Researcher: The binder covers a patch of YiiM, a MOSC domain-containing protein from Gammaproteobacteria, that is made mostly of loops and is rich in arginine.

The target sequence is: MIPLKELLAAVPQQGVVQWIGVRPALRADMIVVEEVEARREAGLTGDHARPSPRNSRQVTFIQWEHLAVVSALIGRPLEPQDLRRNIAVSGINLFSLKNRQFQIGDALFETTGWCQPCSRLEERLGKGTFQAMRGHGGITARALNGGVIRLGDSLTVVE

The starting design, a 64-residue minibinder, is: LKPTEADDEFDDNAVRAMDHVRLVVKRGTPDAELERQTREALDYYQVDPADRARVLDVLREQVR

In silico complex, binder last:
């Protein structure tokens, strides 16, 4: 018999990095890359993020499977760069990373919250996109330790 | 309202809040309404308390 607390805490899946993008400047289109360096408290090299321990949005992650969900809800095709998150990860429920640390290779992260949809998303992708993204928009994270992240790398929870 | 060069001094949360407010206010918007819209956006986007006054100041200049 498994207690409910243990069921809620169990994260048996591992994620796989499916897509990586960076924003080279404020409001610039994303550049799709095959690898990227995470830096302690500074986000991703080449990404426009303010390096600060106070920055709760140093790196953003989205669940790969949710791209198809959002696309279906809004009735149009989506590419990962349309959603402007940095790293798309398949095979793990990103909700299970809430209040946890996780790593990809040597890069260590802590989840800082949900990545909320923004009103500009509605403007760019059409009416209804804001609501479609709720629950499917991924998480924000802080980089606790640096490392290189590559397509195909595993994401694992750290106890 | 359009982005300004001041935006480069802010993190993503603050910029997203400013961009929202710029969609819903115009030049001449009364200050009480601007402050209300800004506070709502600052809370939603979880803007760092240290940056909130500067965000409002930038938006006030744009509304004048």
């Amino acid at each position: 018999m498994i207690p409910l607390k243990e069921l809620l805490a169990a994260v048996p899946q591992q994620g796989v990095v499916q897509w990586i993008g960076v924003r080279p400047a404020l409001r610039a289109d994303m550049i799709v890359v095959e690898e990227v360096e995470a830096r302690r408290e500074a986000g991703l090299t080449g990404d426009h993020a303010r390096p600060s321990p106070r920055n709760s949005r140093q790196v953003t992650f989205i669940q790969w499977e949710h791209l198809a969900v959002v696309s279906a809800l809004i009735g149009r095709p989506l590419e990962p760069q349309d959603l402007r998150r940095n790293i798309a990860v398949s095979g793990i429920n990103l909700f299970s990373l809430k209040n946890r640390q996780f790593q990809i290779g040597d890069a260590l992260f802590e989840t800082t919250g949900w990545c909320q949809p923004c009103s500009r998303l509605e403007e760019r992708l059409g009416k209804g996109t804001f609501q479609a993204m709720r629950g499917h928009g991924g998480i924000t994270a802080r980089a606790l330790n640096g490392g290189v992240i590559r397509l195909g790398d595993s994401l694992t929870v750290v106890e | 309202l359009k982005p300004t060069e001041a935006d480069d001094e802010f993190d993503d949360n603050a910029v997203r809040a400013m961009d929202h407010v710029r969609l819903v206010v115009k030049r001449g918007t009364p200050d009480a309404e601007l402050e209300r819209q800004t506070r709502e956006a600052l809370d939603y986007y979880q803007v760092d308390p240290a940056d909130r006054a500067r965000v409002l100041d930038v938006l006030r200049e744009q509304v004048r």

How do they meet?

Modeller: The binder's Asp7, Asp12, Asp19 and Asp48 form salt bridges with target arginines, while its His20, Leu23, Tyr44 and Tyr45 lie along the target stretch from Gln116 to Ser119. All structures and binding effects here are computed, and only experiments could confirm them.

Researcher: Tell me whether Glu9→Gln with Asp12→Tyr affects binding.

Modeller: It seems to: predicted binding weakens. In the starting binder, Glu9 in helix 1 hydrogen-bonds through its backbone to target Arg50, and Asp12 in helix 2 pairs with target Arg23 and Arg57. The variant cannot be placed reliably on the target. Removing two negative charges beside arginines is a plausible cause, though the swaps cannot be judged separately.

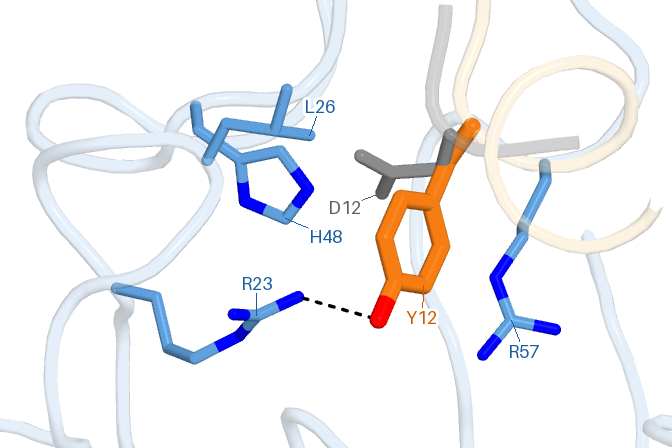
Asp12→Tyr near target Arg23, Leu26, His48 and Arg57, with the old side chain gray, the new one orange and target residues blue. Each close-up shows one of several predicted models, with close polar atoms joined by dashes; only those that persist from model to model count as bonds in the text.

Researcher: True or false: Glu9→Ile with Arg22→Lys makes a weaker binder.

Modeller: True, it is predicted to be weaker. Binder Arg22 in helix 2 sits near the similarly charged target Arg27, and lysine keeps that charge. Glu9 bonds to target Arg50 through its backbone, which isoleucine could also offer. With the variant's position uncertain, the contacts leave the loss unexplained.

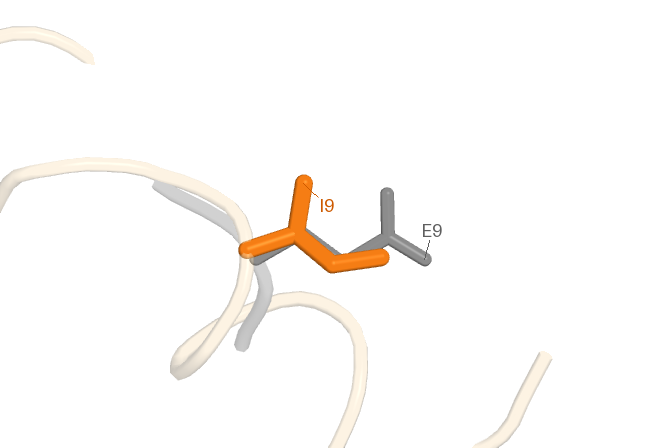
Glu9→Ile, with the variant overlaid on the earlier design's pose and no target residue near enough to draw.

Researcher: Rate Tyr44→Phe as positive, negative or null for affinity.

Modeller: Null, most likely, by the prediction. This helix 3 ring still rests against target Gln116 and Phe130. Its hydrogen bonds to target Gln116 and the Pro117 backbone go, but binder Tyr45 takes up a bond to that backbone, perhaps compensating. The starting design remains the running best.

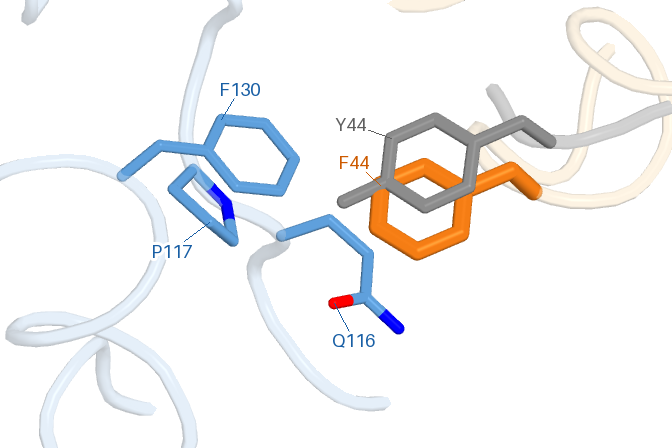
Tyr44→Phe beside target Gln116, Pro117 and Phe130.

Researcher: Does Asp7→Glu with Ala50→Trp affect binding?

Modeller: It seems to: modelled binding weakens. Binder Asp7 in helix 1 forms a salt bridge with target Arg27, and Ala50 in helix 4 only grazes target Arg54. No dependable arrangement emerges for the variant, so either the longer acid or the bulky tryptophan could be responsible.

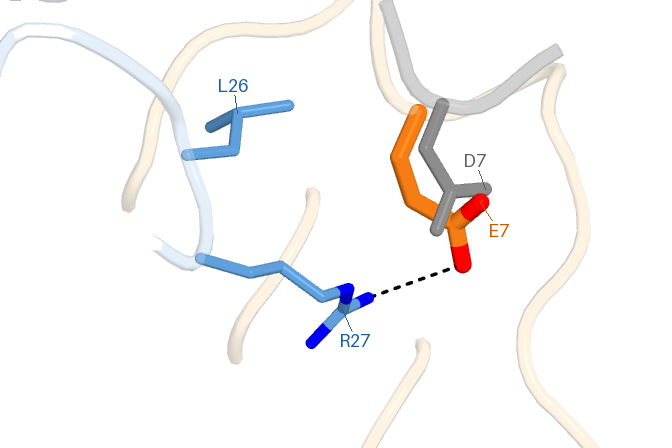
Asp7→Glu beside target Leu26 and Arg27.

Researcher: True or false: Val15→Leu weakens binding.

Modeller: True, according to the prediction. Binder Val15 in helix 2 nestles against target Leu26. Leucine is also hydrophobic but reaches farther, which suggests this spot has little spare room, although the new contacts are too uncertain to check.

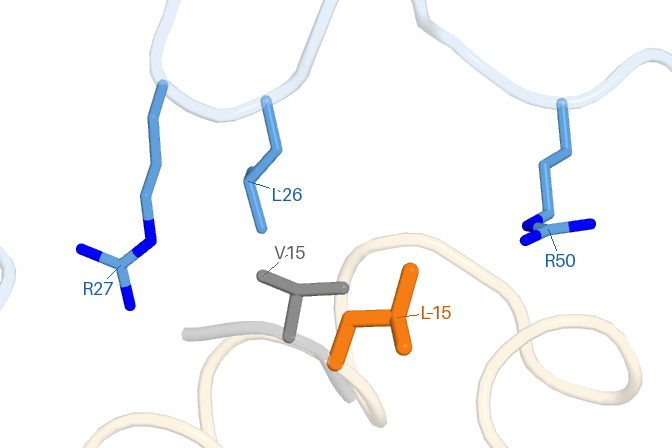
Val15→Leu near target Leu26, Arg27 and Arg50.

Researcher: How do you rate Asp8→Glu with Gln46→Asn: positive, negative or null?

Modeller: Positive, most likely, for predicted affinity, and this becomes the running best. In helix 1, binder Asp8 hardly reaches target Leu26, whereas the longer Glu8 lies against it. Binder loop residue 46 only brushes target Gln116 either way. Meanwhile, target Arg120 gains contact with binder Leu23 and loses its salt bridge to Asp19. The added packing may help, but neither swap is tested alone.

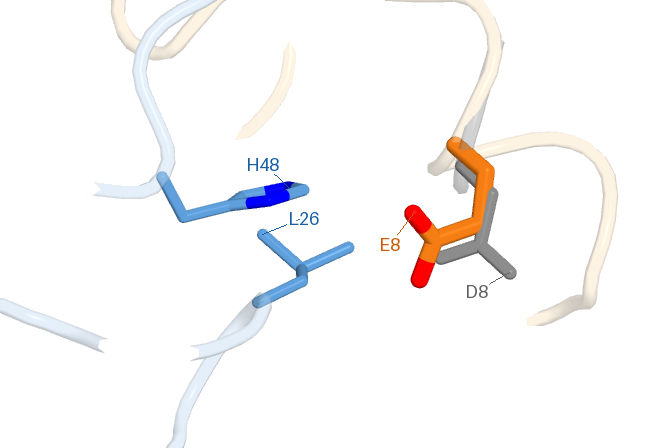
Asp8→Glu beside target Leu26 and His48.

Researcher: Tell me whether Asn13→Leu with Tyr44→Leu changes binding.

Modeller: It seems to: predicted binding weakens sharply. In the running best, Asn13 in helix 2 hydrogen-bonds to target Ser56, and Tyr44 engages target Gln116, Pro117 and Phe130. Leucine supplies neither a polar amide nor a flat ring. Either loss might matter, and the variant has no trustworthy placement to distinguish them.

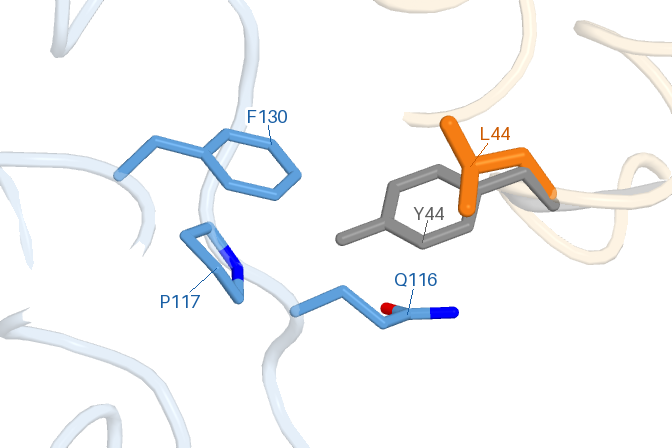
Tyr44→Leu, overlaid on the earlier design's pose, with target Gln116, Pro117 and Phe130.

Researcher: True or false: Asn13→Leu with Asp19→Asn gives a weaker binder.

Modeller: True, it is computed to be much weaker. Binder Asp19 in helix 2 pairs with target Arg27 and leans on Arg120. Asparagine removes its charge, while Leu13 lacks the amide that suits target Ser56. The new contacts are unresolved. Both variants carrying Leu13 fare very badly, which casts suspicion on it without isolating it.

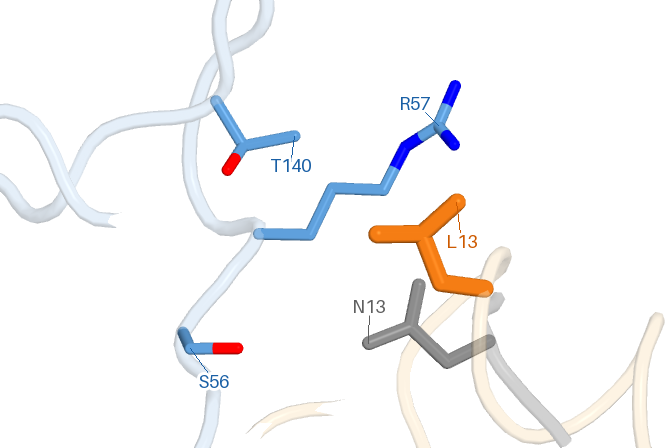
Asn13→Leu near target Ser56, Arg57 and Thr140.

Researcher: Rate Pro3→Met with Arg54→Lys, both on the binder.

Modeller: Strongly negative, most likely, in the prediction. Pro3, in the binder's opening loop, rests on target Arg27, while the binder's own Arg54 in helix 4 has no lasting target contact. The variant finds no convincing fit. Losing proline's rigidity or disturbing the binder's fold could each contribute.

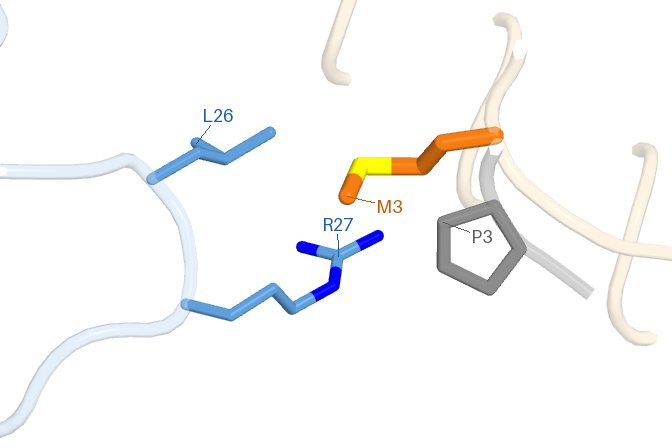
Pro3→Met beside target Leu26 and Arg27.

Researcher: Does Leu23→Asn affect how the binder binds?

Modeller: It doesn't appear to: predicted binding is about level. Binder Leu23 in helix 2 contacts target Ser119 and Arg120, whereas asparagine hydrogen-bonds to target Glu123. Binder Tyr45 also gains a bond to Ser119, and Asp19 stops packing against Arg120. This looks like an even trade of packing for polar contacts, and Leu23 stays.

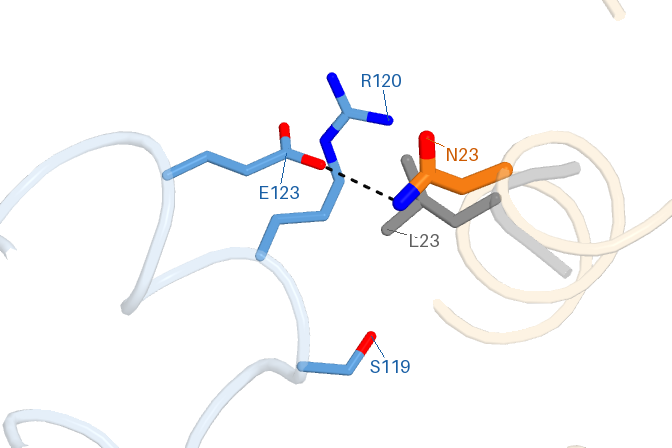
Leu23→Asn with target Ser119, Arg120 and Glu123.

Researcher: True or false: His20→Phe with Ala50→Phe weakens the binder.

Modeller: True, expected binding falls. In helix 2, Phe20 still touches target Ser119 but loses histidine's hydrogen bond to it, while Phe50 makes fuller contact with target Arg54. The binder's tyrosines also change partners, with Tyr45 losing its bond to the Ser119 backbone. The lost polar contacts may outweigh the new packing.

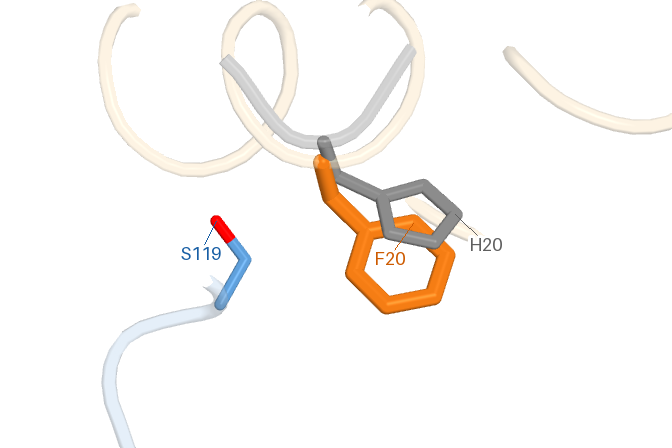
His20→Phe beside target Ser119.

Researcher: Is Arg16→Ala with Asp48→Ser positive, negative or null?

Modeller: Negative, most likely, for computed affinity. Binder Arg16 in helix 2 lies against target Arg57 despite their like charges, and hydrogen-bonds to target Gln116. Alanine keeps none of this. In the binder's loop, Ser48 gives up the salt bridge to target Arg54. Any relief from repulsion apparently fails to cover the combined losses.

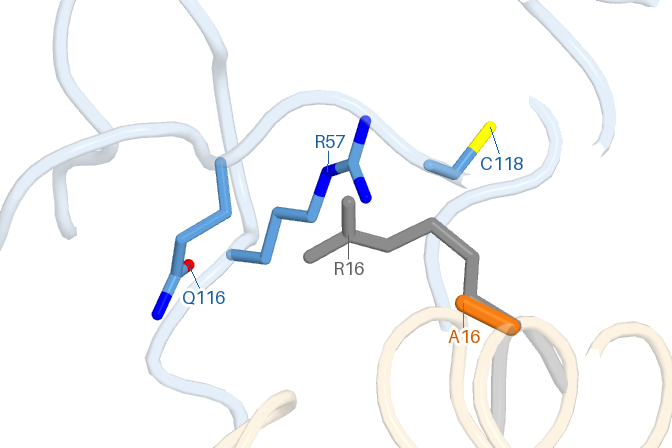
Arg16→Ala near target Arg57, Gln116 and Cys118.

Researcher: Tell me whether Leu42→Ala with Tyr44→Phe affects binding.

Modeller: It seems to: predicted binding improves, and both swaps join Glu8 and Asn46 in the running best. Phe44 loses tyrosine's hydrogen bonds but stays against target Gln116 and Phe130, while binder Tyr45 gains bonds to target Ser119 and the Pro117 backbone. Position 42 in helix 3 has no stable target contact before or after. Tyr44→Phe alone is neutral in the starting design, so Ala42 may act indirectly, or the earlier swaps may change the context.

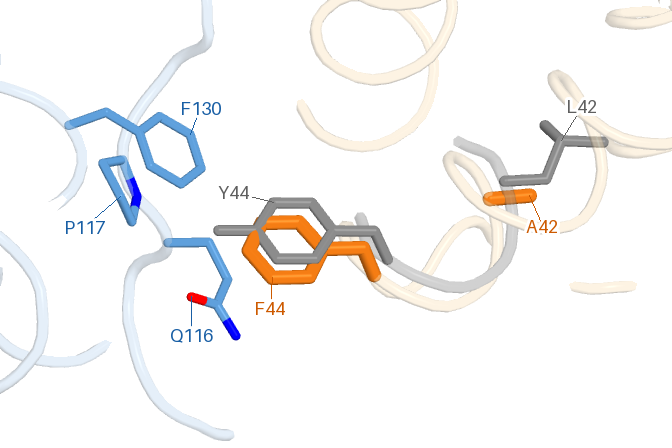
Tyr44→Phe and Leu42→Ala with target Gln116, Pro117 and Phe130.

Researcher: True or false: Arg16→Asp makes a weaker binder.

Modeller: False, it is predicted to be stronger, and Asp16 enters the running best. Binder Arg16 sits near the positive target Arg57 and Arg85, whereas aspartate forms a salt bridge with Arg57. Binder Asn13 also gains a hydrogen bond to Arg57, and Asp19 recovers its bridge to target Arg120. Turning repulsion into attraction probably outweighs losing arginine's packing and its bond to the target's Gln116 backbone.

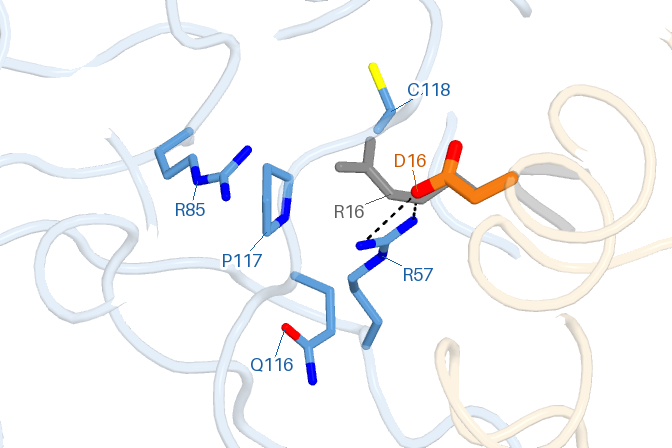
Arg16→Asp among target Arg57, Arg85, Gln116, Pro117 and Cys118.

Researcher: Rate Asp16→Phe for affinity.

Modeller: Negative, most likely, and by a large predicted margin. The ring settles against target Arg57 and Cys118, but the salt bridge to Arg57 disappears. As this is a lone swap, it suggests that packing here is a poor substitute for complementary charge.

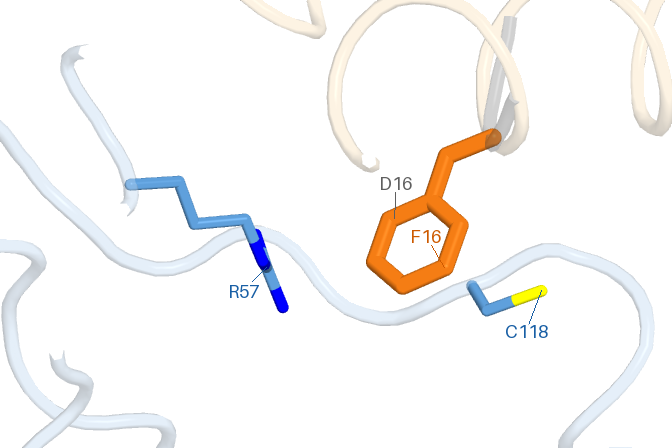
Asp16→Phe beside target Arg57 and Cys118.

Researcher: Does Asn13→Glu with Asp16→Asn affect binding?

Modeller: It seems to: modelled binding weakens. Glu13 keeps a hydrogen bond to target Ser56 but not to Arg57, and neutral Asn16 only skims target Arg57 and Cys118. Binder Glu8 also comes away from target Leu26. Moving the negative charge from position 16 to 13 does not recreate the salt bridge, so its placement appears to matter.

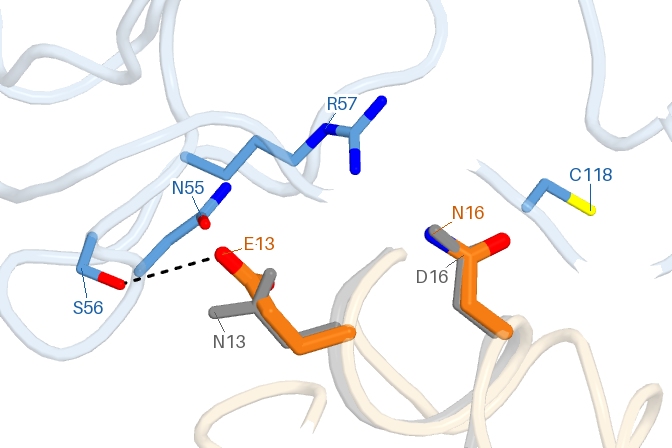
Asn13→Glu and Asp16→Asn with target Asn55, Ser56, Arg57 and Cys118.

Researcher: True or false: Asn13→Ala with Phe44→Tyr weakens binding.

Modeller: True, the prediction is weaker binding. Ala13 loses the hydrogen bonds to target Ser56 and Arg57. Tyr44 keeps the ring contacts with target Gln116 and Phe130 and adds a bond to Gln116. That makes alanine the likelier cause, though the pair cannot establish it.

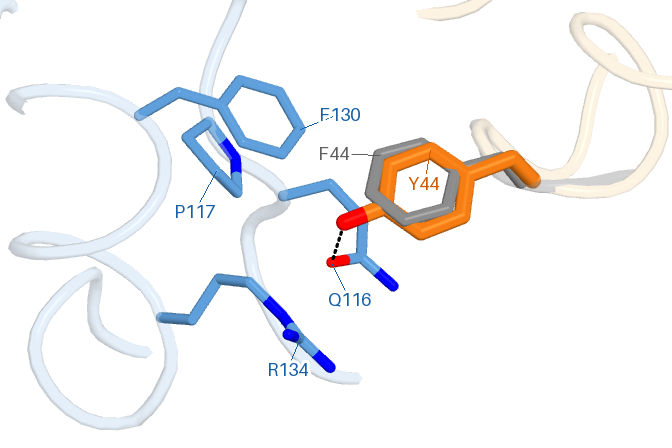
Phe44→Tyr near target Gln116, Pro117, Phe130 and Arg134.

Researcher: Rate Phe44→Val as positive, negative or null.

Modeller: Strongly negative, most likely, for predicted affinity. Phenylalanine spans target Gln116 and Phe130, whereas valine scarcely reaches Gln116 and loses Phe130. Binder Asn13 also loses its bond to target Arg57. This surface seems to need the reach and broad face of an aromatic ring.

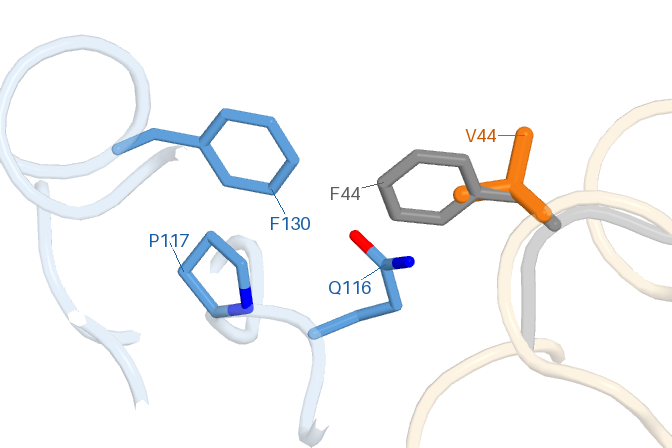
Phe44→Val beside target Gln116, Pro117 and Phe130.

Researcher: Which design comes out best overall?

Modeller: The one carrying Asp8→Glu, Arg16→Asp, Leu42→Ala, Tyr44→Phe and Gln46→Asn. It is predicted to bind far better than the start, and its interface is modelled with confidence.

Its sequence is: LKPTEADEEFDDNAVDAMDHVRLVVKRGTPDAELERQTREAADFYNVDPADRARVLDVLREQVR

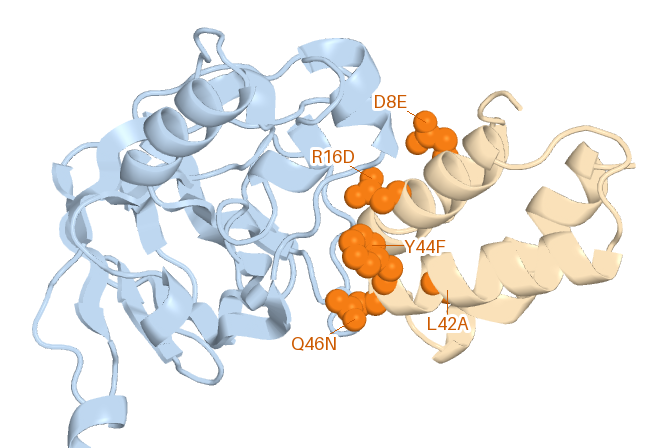
The whole final complex, with the target pale blue, the binder pale orange and side chains that differ from the start as orange spheres.

Researcher: What does this target want from a binder?

Modeller: The predictions favor acids placed to meet its arginines. The clearest case is binder Asp16 against target Arg57. Around it, binder Asp7 and Asp19 pair with target Arg27, Asp12 with Arg23, Asp19 also with Arg120, and Asp48 and Asp51 with Arg54.

They also favor an aromatic ring at binder position 44 against target Gln116 and Phe130, and a compact valine at 15 against target Leu26, which Glu8 also reaches. Binder Asn13 and His20 supply hydrogen bonds that look worth keeping, though that evidence comes from paired swaps. Tyr45 bonds to the target backbone but is never varied, and position 23 accepts either leucine or asparagine.

The predictions argue against arginine or phenylalanine in place of Asp16, a small aliphatic side chain at 44, and leucine at 15. More tentatively, they discourage replacing Asn13 or Pro3, or neutralizing the acids that face the target's arginines.